The target is an FeS assembly SUF system protein from Bacteroidota, possibly a single domain of it. The binder is a 125-residue nanobody.

Target sequence: MDENNPNQNTNTVSENYPVTEDRVIDAIRMVYDPELPVNVYDLGLIYEINITPPDEVHIVMTLTTPNCPSALTLPGEVETMVCSLPEVGKCTLEVTFDPPYTMDMMTDAAKLEMGLMY

Starting nanobody: QVQLVESGGGSVQAGGSLRLSCAASGSLSSFGALGWFRQAPGKEREGVAALNTVLGKTYYADSVKGRFTVSLDNAKNTVYLQMNSLKPEDTALYYCAAAQAPVSGFTGLSAYDYWGQGTQVTVSA

A model of the two together, with the target as the first chain:
């Protein structure tokens, strides 16, 4: 009792705890492609993060190729990481290949990490 | 580095219109998102409008919906903010910003990698 942290507010079931895009981006940056040393956000695989207040998140993402082995695992990992945020009450994810992914969608940091910068 | 330069700011009476322009030294269409932000004195920077260039979708703050329009002219490599029916509360320093990755809006300020210096918009009653 004595070392109680007043800031240790435990999840109030997302009642008034707003979800933010920055918070969702941070969660997505924790998910890495199994074949590349780059997180899925810096790879450019996330096409949209759509937040509907107060606590709903919808993610639109793609994959580097439709037939890669990670096609069955990456979307689930992203969804799990985002849905685990305490401020998120409902989260959904869709995978699209329209527009098709291109390596130009990577951030400069990712391109440098992969040795693709000119 | 990419450099962004805003222009088109100025003073206008309430109900008036202005069009802001943002020119870039690199191709704007290669960014995942382009956005307009504003900061009034004593307030935090807030998002106004954004364009997701990957999906071709636009997003607006509730306070400006129906009055402001964001667009990209690829031929001129310029992003615009058309501001109609201006109100005194629209008075602020307006910034153009670009994000390498797509973002859906303007609550993710940390996703925007490049920022202009800003152009002042003043709306008198």
């Amino acid at each position: 009792m004595d070392e109680n942290n007043p800031n240790q507010n435990t999840n109030t079931v997302s009642e008034n705890y707003p979800v933010t895009e920055d918070r969702v981006i941070d969660a997505i940056r924790m998910v890495y492609d199994p074949e590349l040393p780059v997180n899925v956000y810096d790879l450019g695989l996330i096409y949209e993060i759509n937040i509907t207040p107060p606590d709903e998140v919808h993610i639109v993402m793609t994959l580097t190729t439709p037939n890669c082995p990670s096609a069955l695992t990456l979307p689930g990992e992203v969804e799990t990481m985002v849905c685990s945020l305490p401020e998120v009450g409902k989260c959904t994810l869709e995978v699209t290949f329209d527009p098709p992914y291109t390596m130009d969608m990577m951030t400069d940091a990712a391109k440098l990490e992969m040795g693709l910068m000119y | 580095q990419v450099q962004l330069v805003e222009s088109g700011g100025g003073s206008v009476q309430a109900g008036g219109s202005l069009r802001l322009s943002c020119a870039a030294s690199g191709s704007l269409s290669s960014f995942g998102a382009l956005g307009w932000f504003r900061q009034a004195p004593g307030k935090e920077r807030e998002g106004v409008a954004a364009l997701n260039t990957v999906l071709g979708k636009t997003y607006y703050a509730d306070s400006v919906k129906g009055r402001f329009t964001v667009s990209l002219d690829n031929a001129k490599n310029t992003v615009y903010l058309q501001m109609n029916s201006l109100k005194p509360e629209d008075t602020a320093l307006y910034y153009c910003a670009a994000a390498q990755a797509p973002v859906s809006g303007f609550t993710g300020l940390s996703a925007y990698d490049y920022w202009g210096q800003g152009t002042q918009v003043t709306v008198s009653a």

The site includes target strand residues Y47 to I51 and V60, helix residues E21, I25 and Y41, and nearby loops. Numbering is sequential along each chain and follows no antibody scheme. All structures and outcomes here are computed predictions, and real binding may differ.

At the start, the binder's CDR2 meets target Y47, E48 and P99. Its CDR3 spreads across target E21, D22, Y41, Y47, I49, T107 and D108.

## Round 1: L55R, P102D, A111V

With L55R, P102D and A111V, predicted affinity drops sharply. Binder L55 and P102 originally rest against target Y47, while A111 only grazes the target. The variant cannot be placed reliably, so its contacts are unknown. Two charged side chains may be poor substitutes for nonpolar packing around that ring.

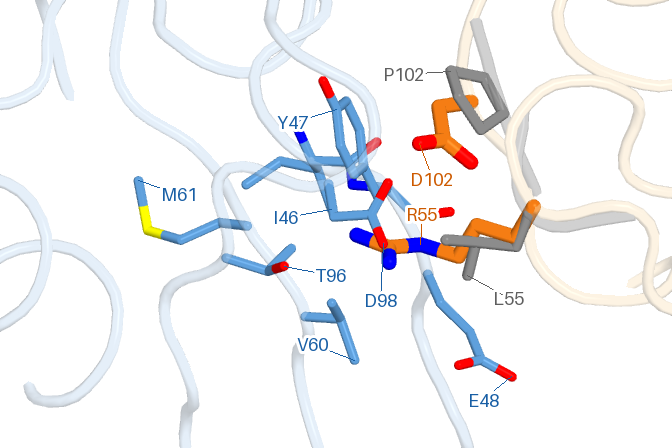
L55R and P102D overlaid on the earlier pose near target Y47 and E48, with old side chains gray, new ones orange and target residues blue. These views use one predicted model apiece and draw its polar contacts as dashes; the text goes by what most predictions agree on, which may be fewer bonds.

## Round 2: Y59F, L109Y, Y114M

If Y59F, L109Y and Y114M are introduced, binding is expected to weaken greatly. Phenylalanine lacks the hydroxyl through which binder Y59 hydrogen-bonds to target E48. The other two positions make little contact beforehand, which casts suspicion on Y59F, but there is no dependable pose to check.

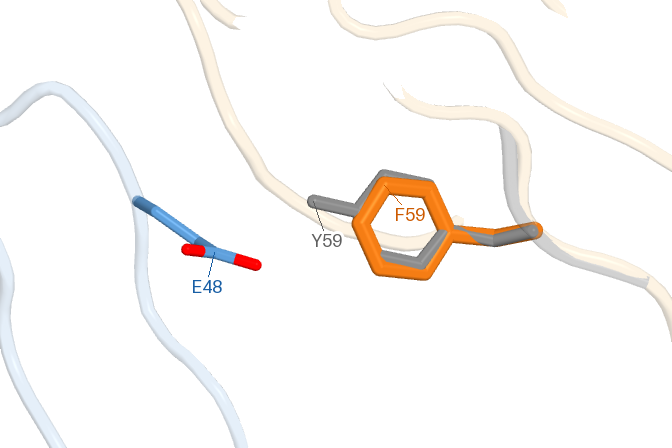
Y59F overlaid on the earlier pose beside target E48.

## Round 3: A101T, G105S, A111S

Applied together, A101T, G105S and A111S are predicted to benefit binding, and all three enter the running best. Binder T101 keeps alanine's packing against target Y41 and adds a hydrogen bond. Binder S105 gains a backbone hydrogen bond to target E21, while S111 stays peripheral.

Neighboring contacts shift too: binder V103 now packs against target I46 and I49, and binder S104 loses its bonds to target E21 and I49. No single change can be credited.

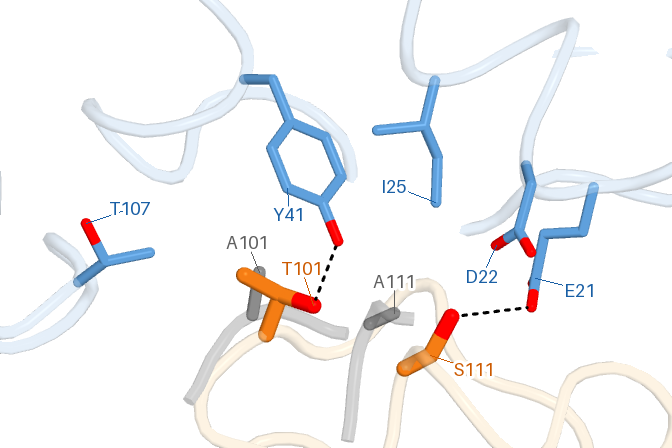
A101T and A111S near target E21, D22, I25 and Y41.

## Round 4: Y59W, G108E, S110T

Built from the running best, the Y59W, G108E and S110T variant is a far weaker binder in prediction, with no reliable placement. Tryptophan may disrupt binder Y59's bond to target E48, and G108E brings an acid toward target E21. Threonine retains a hydroxyl, but whether binder position 110 still bonds to target D22 is unknown.

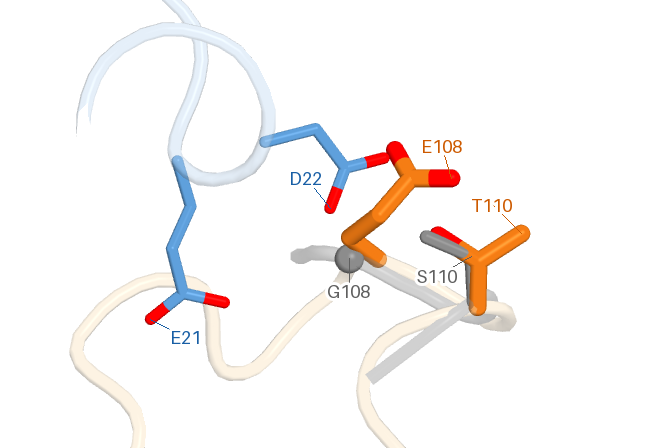
G108E and S110T overlaid on the earlier pose near target E21 and D22.

## Round 5: L34M, Q100E

For L34M with Q100E, predicted affinity is essentially unaltered, and neither is kept. Binder position 34 has no consistent target contact in either form. Binder E100 preserves glutamine's packing against target T107 and D108 and its bond to the D108 backbone. The bond to that aspartate's side chain gives way to a close pair of negative charges, apparently at little cost.

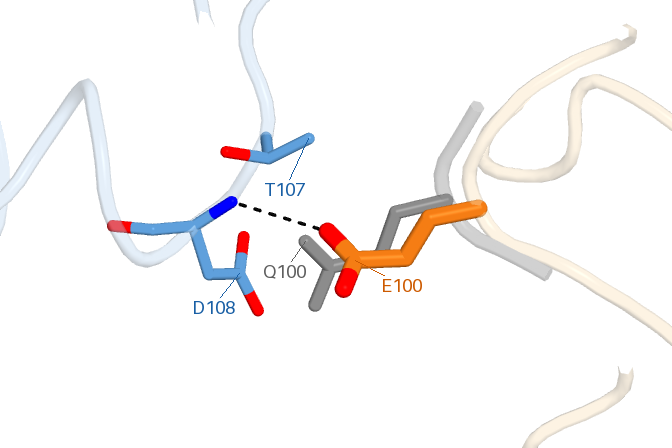
Q100E beside target T107 and D108.

## Round 6: Y59F, G108T, S110D

If the binder takes on Y59F, G108T and S110D, modelled binding weakens sharply. Binder F59 loses the hydrogen bond to target E48, and binder D110 replaces serine's bond to target D22 with a like charge. Binder T108 remains marginal. Losing two hydroxyl donors that face carboxylates plausibly explains the drop.

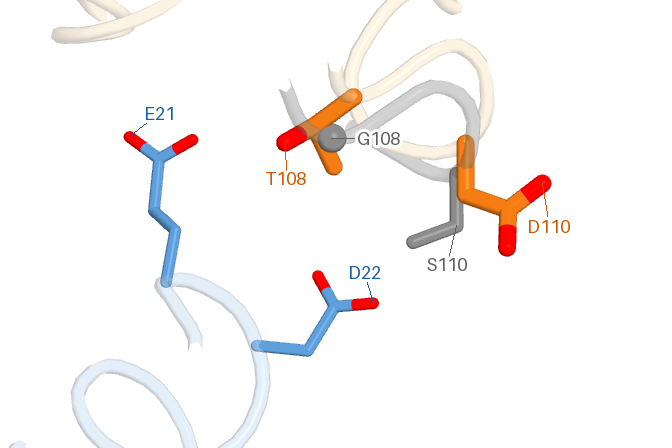
G108T and S110D near target E21 and D22.

## Round 7: K57R, Q100E, V103I

Together, K57R, Q100E and V103I are predicted to be detrimental. Binder R57 keeps the salt bridge to target E48 but loses lysine's packing, and binder E100 again sits near the acidic target D108. Binder V103 nestles against target Y41, I46, E48 and I49, whereas isoleucine only brushes the surface. The space may be too tight for one more carbon.

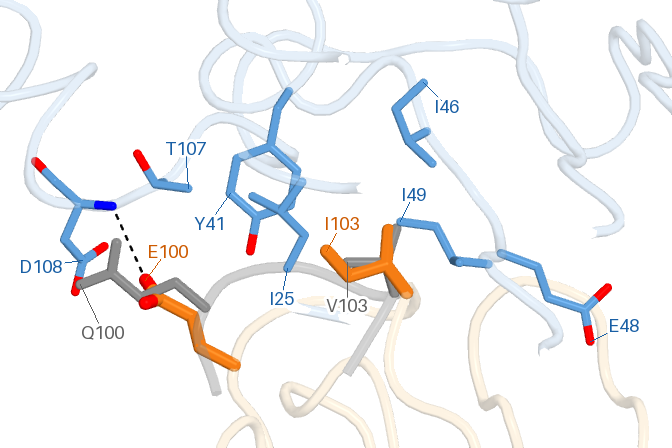
V103I and Q100E with target Y41, I46, I49 and D108.

## Round 8: Y59F, Q100P

The variant carrying Y59F and Q100P is modelled as a much weaker binder than the running best. The bond from binder position 59 to target E48 disappears again. Proline, which cannot donate hydrogen bonds, touches target T107 but loses both bonds to target D108. Binder V103 also sheds most of its packing, suggesting that the disturbance spreads along CDR3.

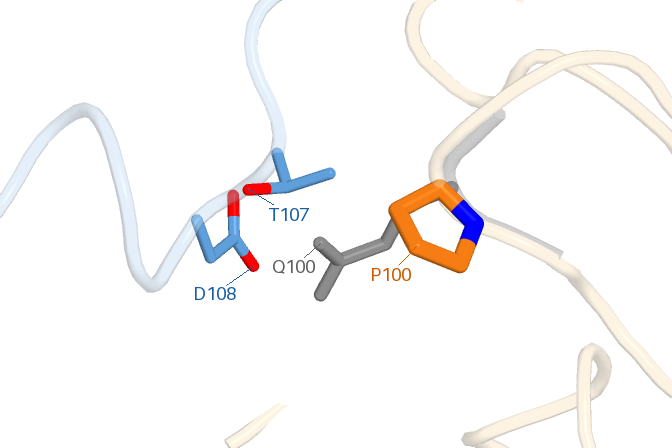
Q100P beside target T107 and D108.

## Round 9: Y59F, P102L, S105R

With Y59F, P102L and S105R, computed affinity is severely compromised, and no trustworthy pose emerges. The binder gives up its hydroxyl facing target E48, a rigid proline against target Y47, and a small residue whose backbone bonds to target E21. Arginine might seem suited to that glutamate, but its own effect cannot be separated here.

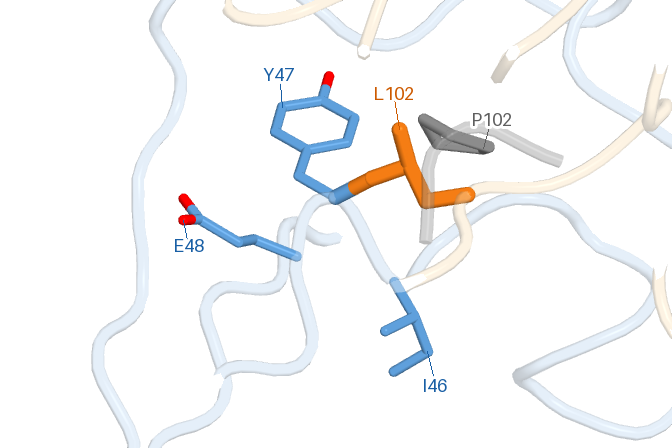
P102L near target I46, Y47 and E48.

## Round 10: L55F, S105N

If L55F and S105N are introduced, binding is predicted to fall steeply. Beforehand, binder L55 lies against target Y47 and E48, and binder S105 bonds to target E21. Both replacements are larger and may crowd these contacts, though the variant's placement is too uncertain to show it.

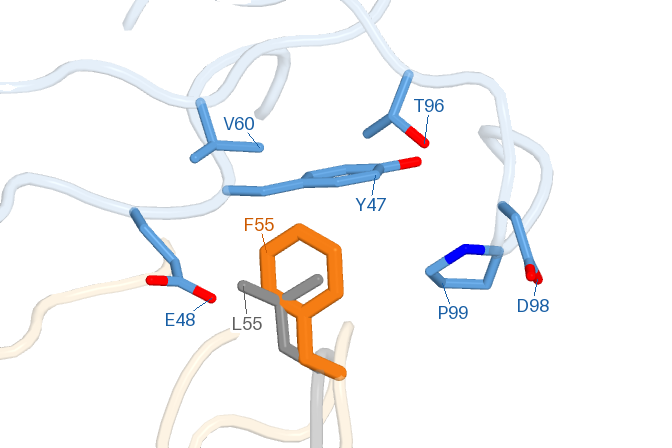
L55F near target Y47, E48 and V60.

## Round 11: Q100E, S104I

Applied to the running best, Q100E and S104I are predicted to improve binding, and both are carried forward. Binder S104 hardly engages the target. Isoleucine there packs against target E48 and N50 and forms backbone-to-backbone hydrogen bonds with target I49 and I51. Its branched side chain favors an extended backbone, which may help it pair with the strand.

Binder E100 leaves target T107 and D108, binder S110 loses its bond to target D22, and binder K57 stops packing against target E48. Binder S105 gains packing against target E21. Since earlier variants with Q100E bring no gain, S104I is the likelier cause, although it is not tested alone.

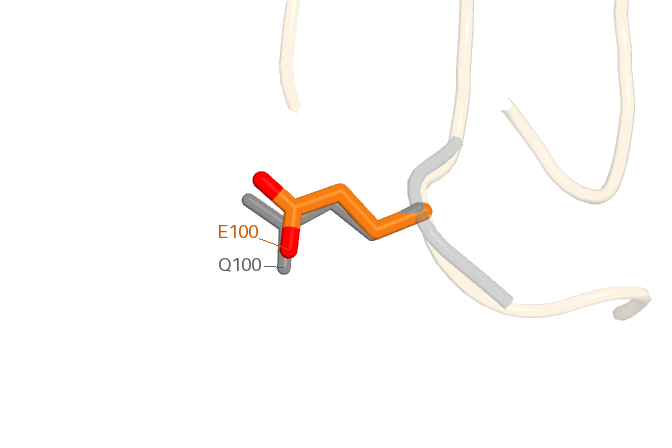
Q100E, with the old binder overlaid on the new pose and no target residue close enough to draw.

## Round 12: V54M, Y59H, V103M

Made from the new running best, the V54M, Y59H and V103M variant is expected to bind far more weakly. Binder M54 stays against target Y47 but exchanges target P99 for target M105. Binder H59 keeps a hydrogen bond to target E48 without tyrosine's packing. Binder M103 loses valine's close fit against target E21 and I49, again suggesting limited room.

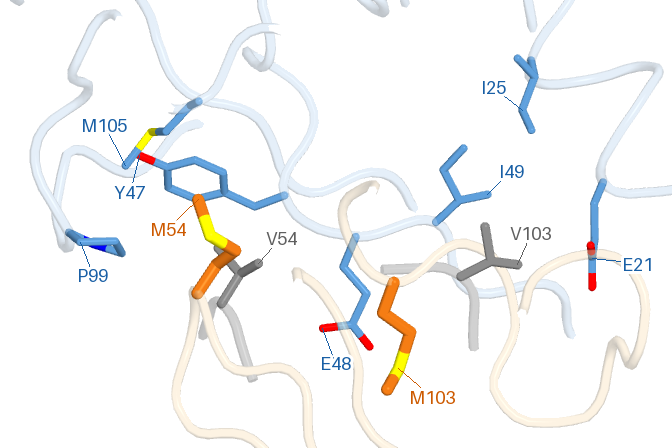
V103M and V54M with target E21, Y47, I49, P99 and M105.

## Round 13: V103S, T107R

For V103S with T107R, predicted affinity is much lower, and the complex has no reliable pose. Serine is probably too small and polar to replace binder V103 against target I49. Binder T107 only skims target P53, so its contacts say little about arginine's effect.

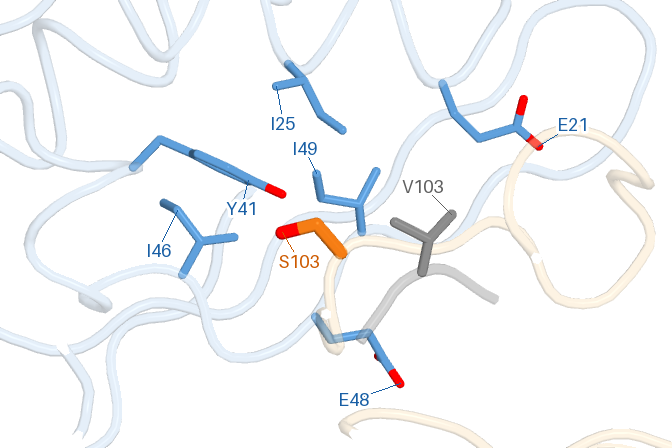
V103S overlaid on the earlier pose near target E21, Y41 and I49.

## Round 14: T107P, S111I

If T107P and S111I are made, binding is expected to weaken greatly. Binder S111 now sits against target E21, where a bulky hydrophobic group may fit badly. Proline at the lightly contacting binder position 107 could distort CDR3. Without a credible pose, both explanations remain tentative.

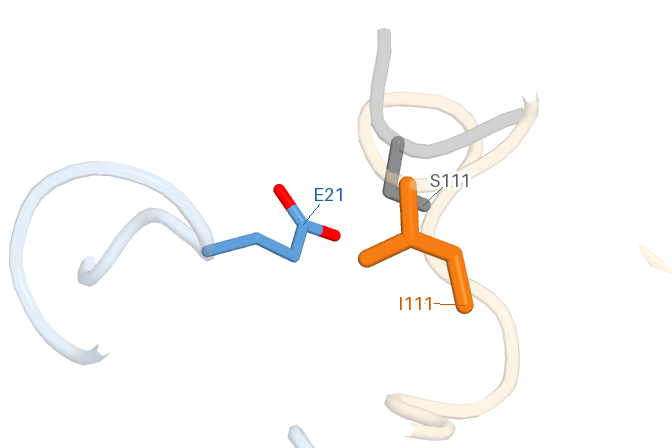
S111I overlaid on the earlier pose beside target E21.

## Round 15: L55T, Y59L, I104F

Together, L55T, Y59L and I104F are predicted to be strongly detrimental. Binder T55 gains a hydrogen bond to target E48 but loses contact with target V60. Binder L59 lets go of target E48, although binder K57 packs there again. Binder F104 loses isoleucine's packing and both backbone links to the strand. These losses appear to outweigh the new contacts.

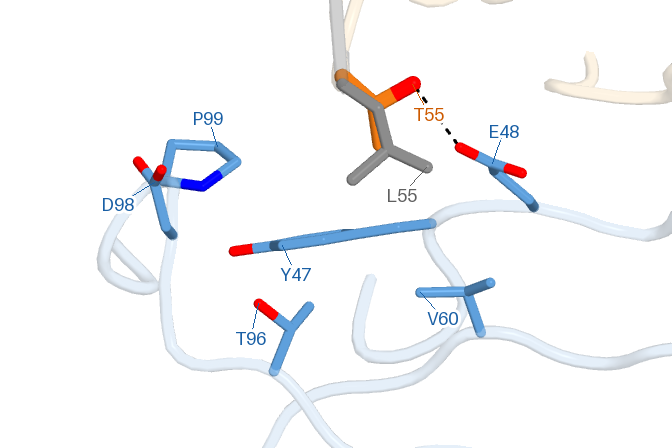
L55T near target Y47, E48 and V60.

## What this target wants

The best design overall comes from round 11. It carries Q100E, A101T, S104I, G105S and A111S, has a confidently modelled interface, and is predicted to bind far better than the start.

Final nanobody: QVQLVESGGGSVQAGGSLRLSCAASGSLSSFGALGWFRQAPGKEREGVAALNTVLGKTYYADSVKGRFTVSLDNAKNTVYLQMNSLKPEDTALYYCAAAETPVISFTGLSSYDYWGQGTQVTVSA

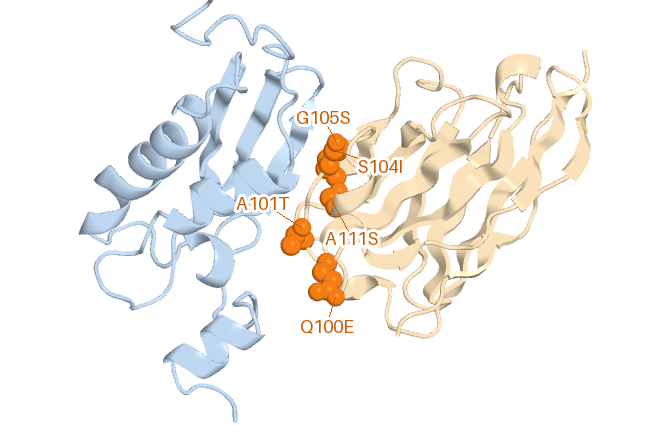
The whole final complex, with the target pale blue, the binder pale orange and side chains that differ from the start as orange spheres.

The predictions favor a CDR3 that pairs with the target's strand, using the backbones of binder P102 and I104 to bond to target I49 and, for I104, also I51. Binder position 103 seems to need valine, since variants with larger or polar replacements all fare worse. Small hydroxyl-bearing residues suit the flanks: binder T101 at target Y41, and binder S105 and S111 at target E21.

In CDR2, the predictions favor aliphatic V54 and L55 against target Y47, with binder N52 and Y59 hydrogen-bonding to target E48. Every variant replacing Y59 fares far worse, though always alongside other changes. With that same caution, the predictions argue against acids facing target E21 and D22, charges in the packing around target Y47, and extra bulk at binder positions 55, 103, 105 and 111.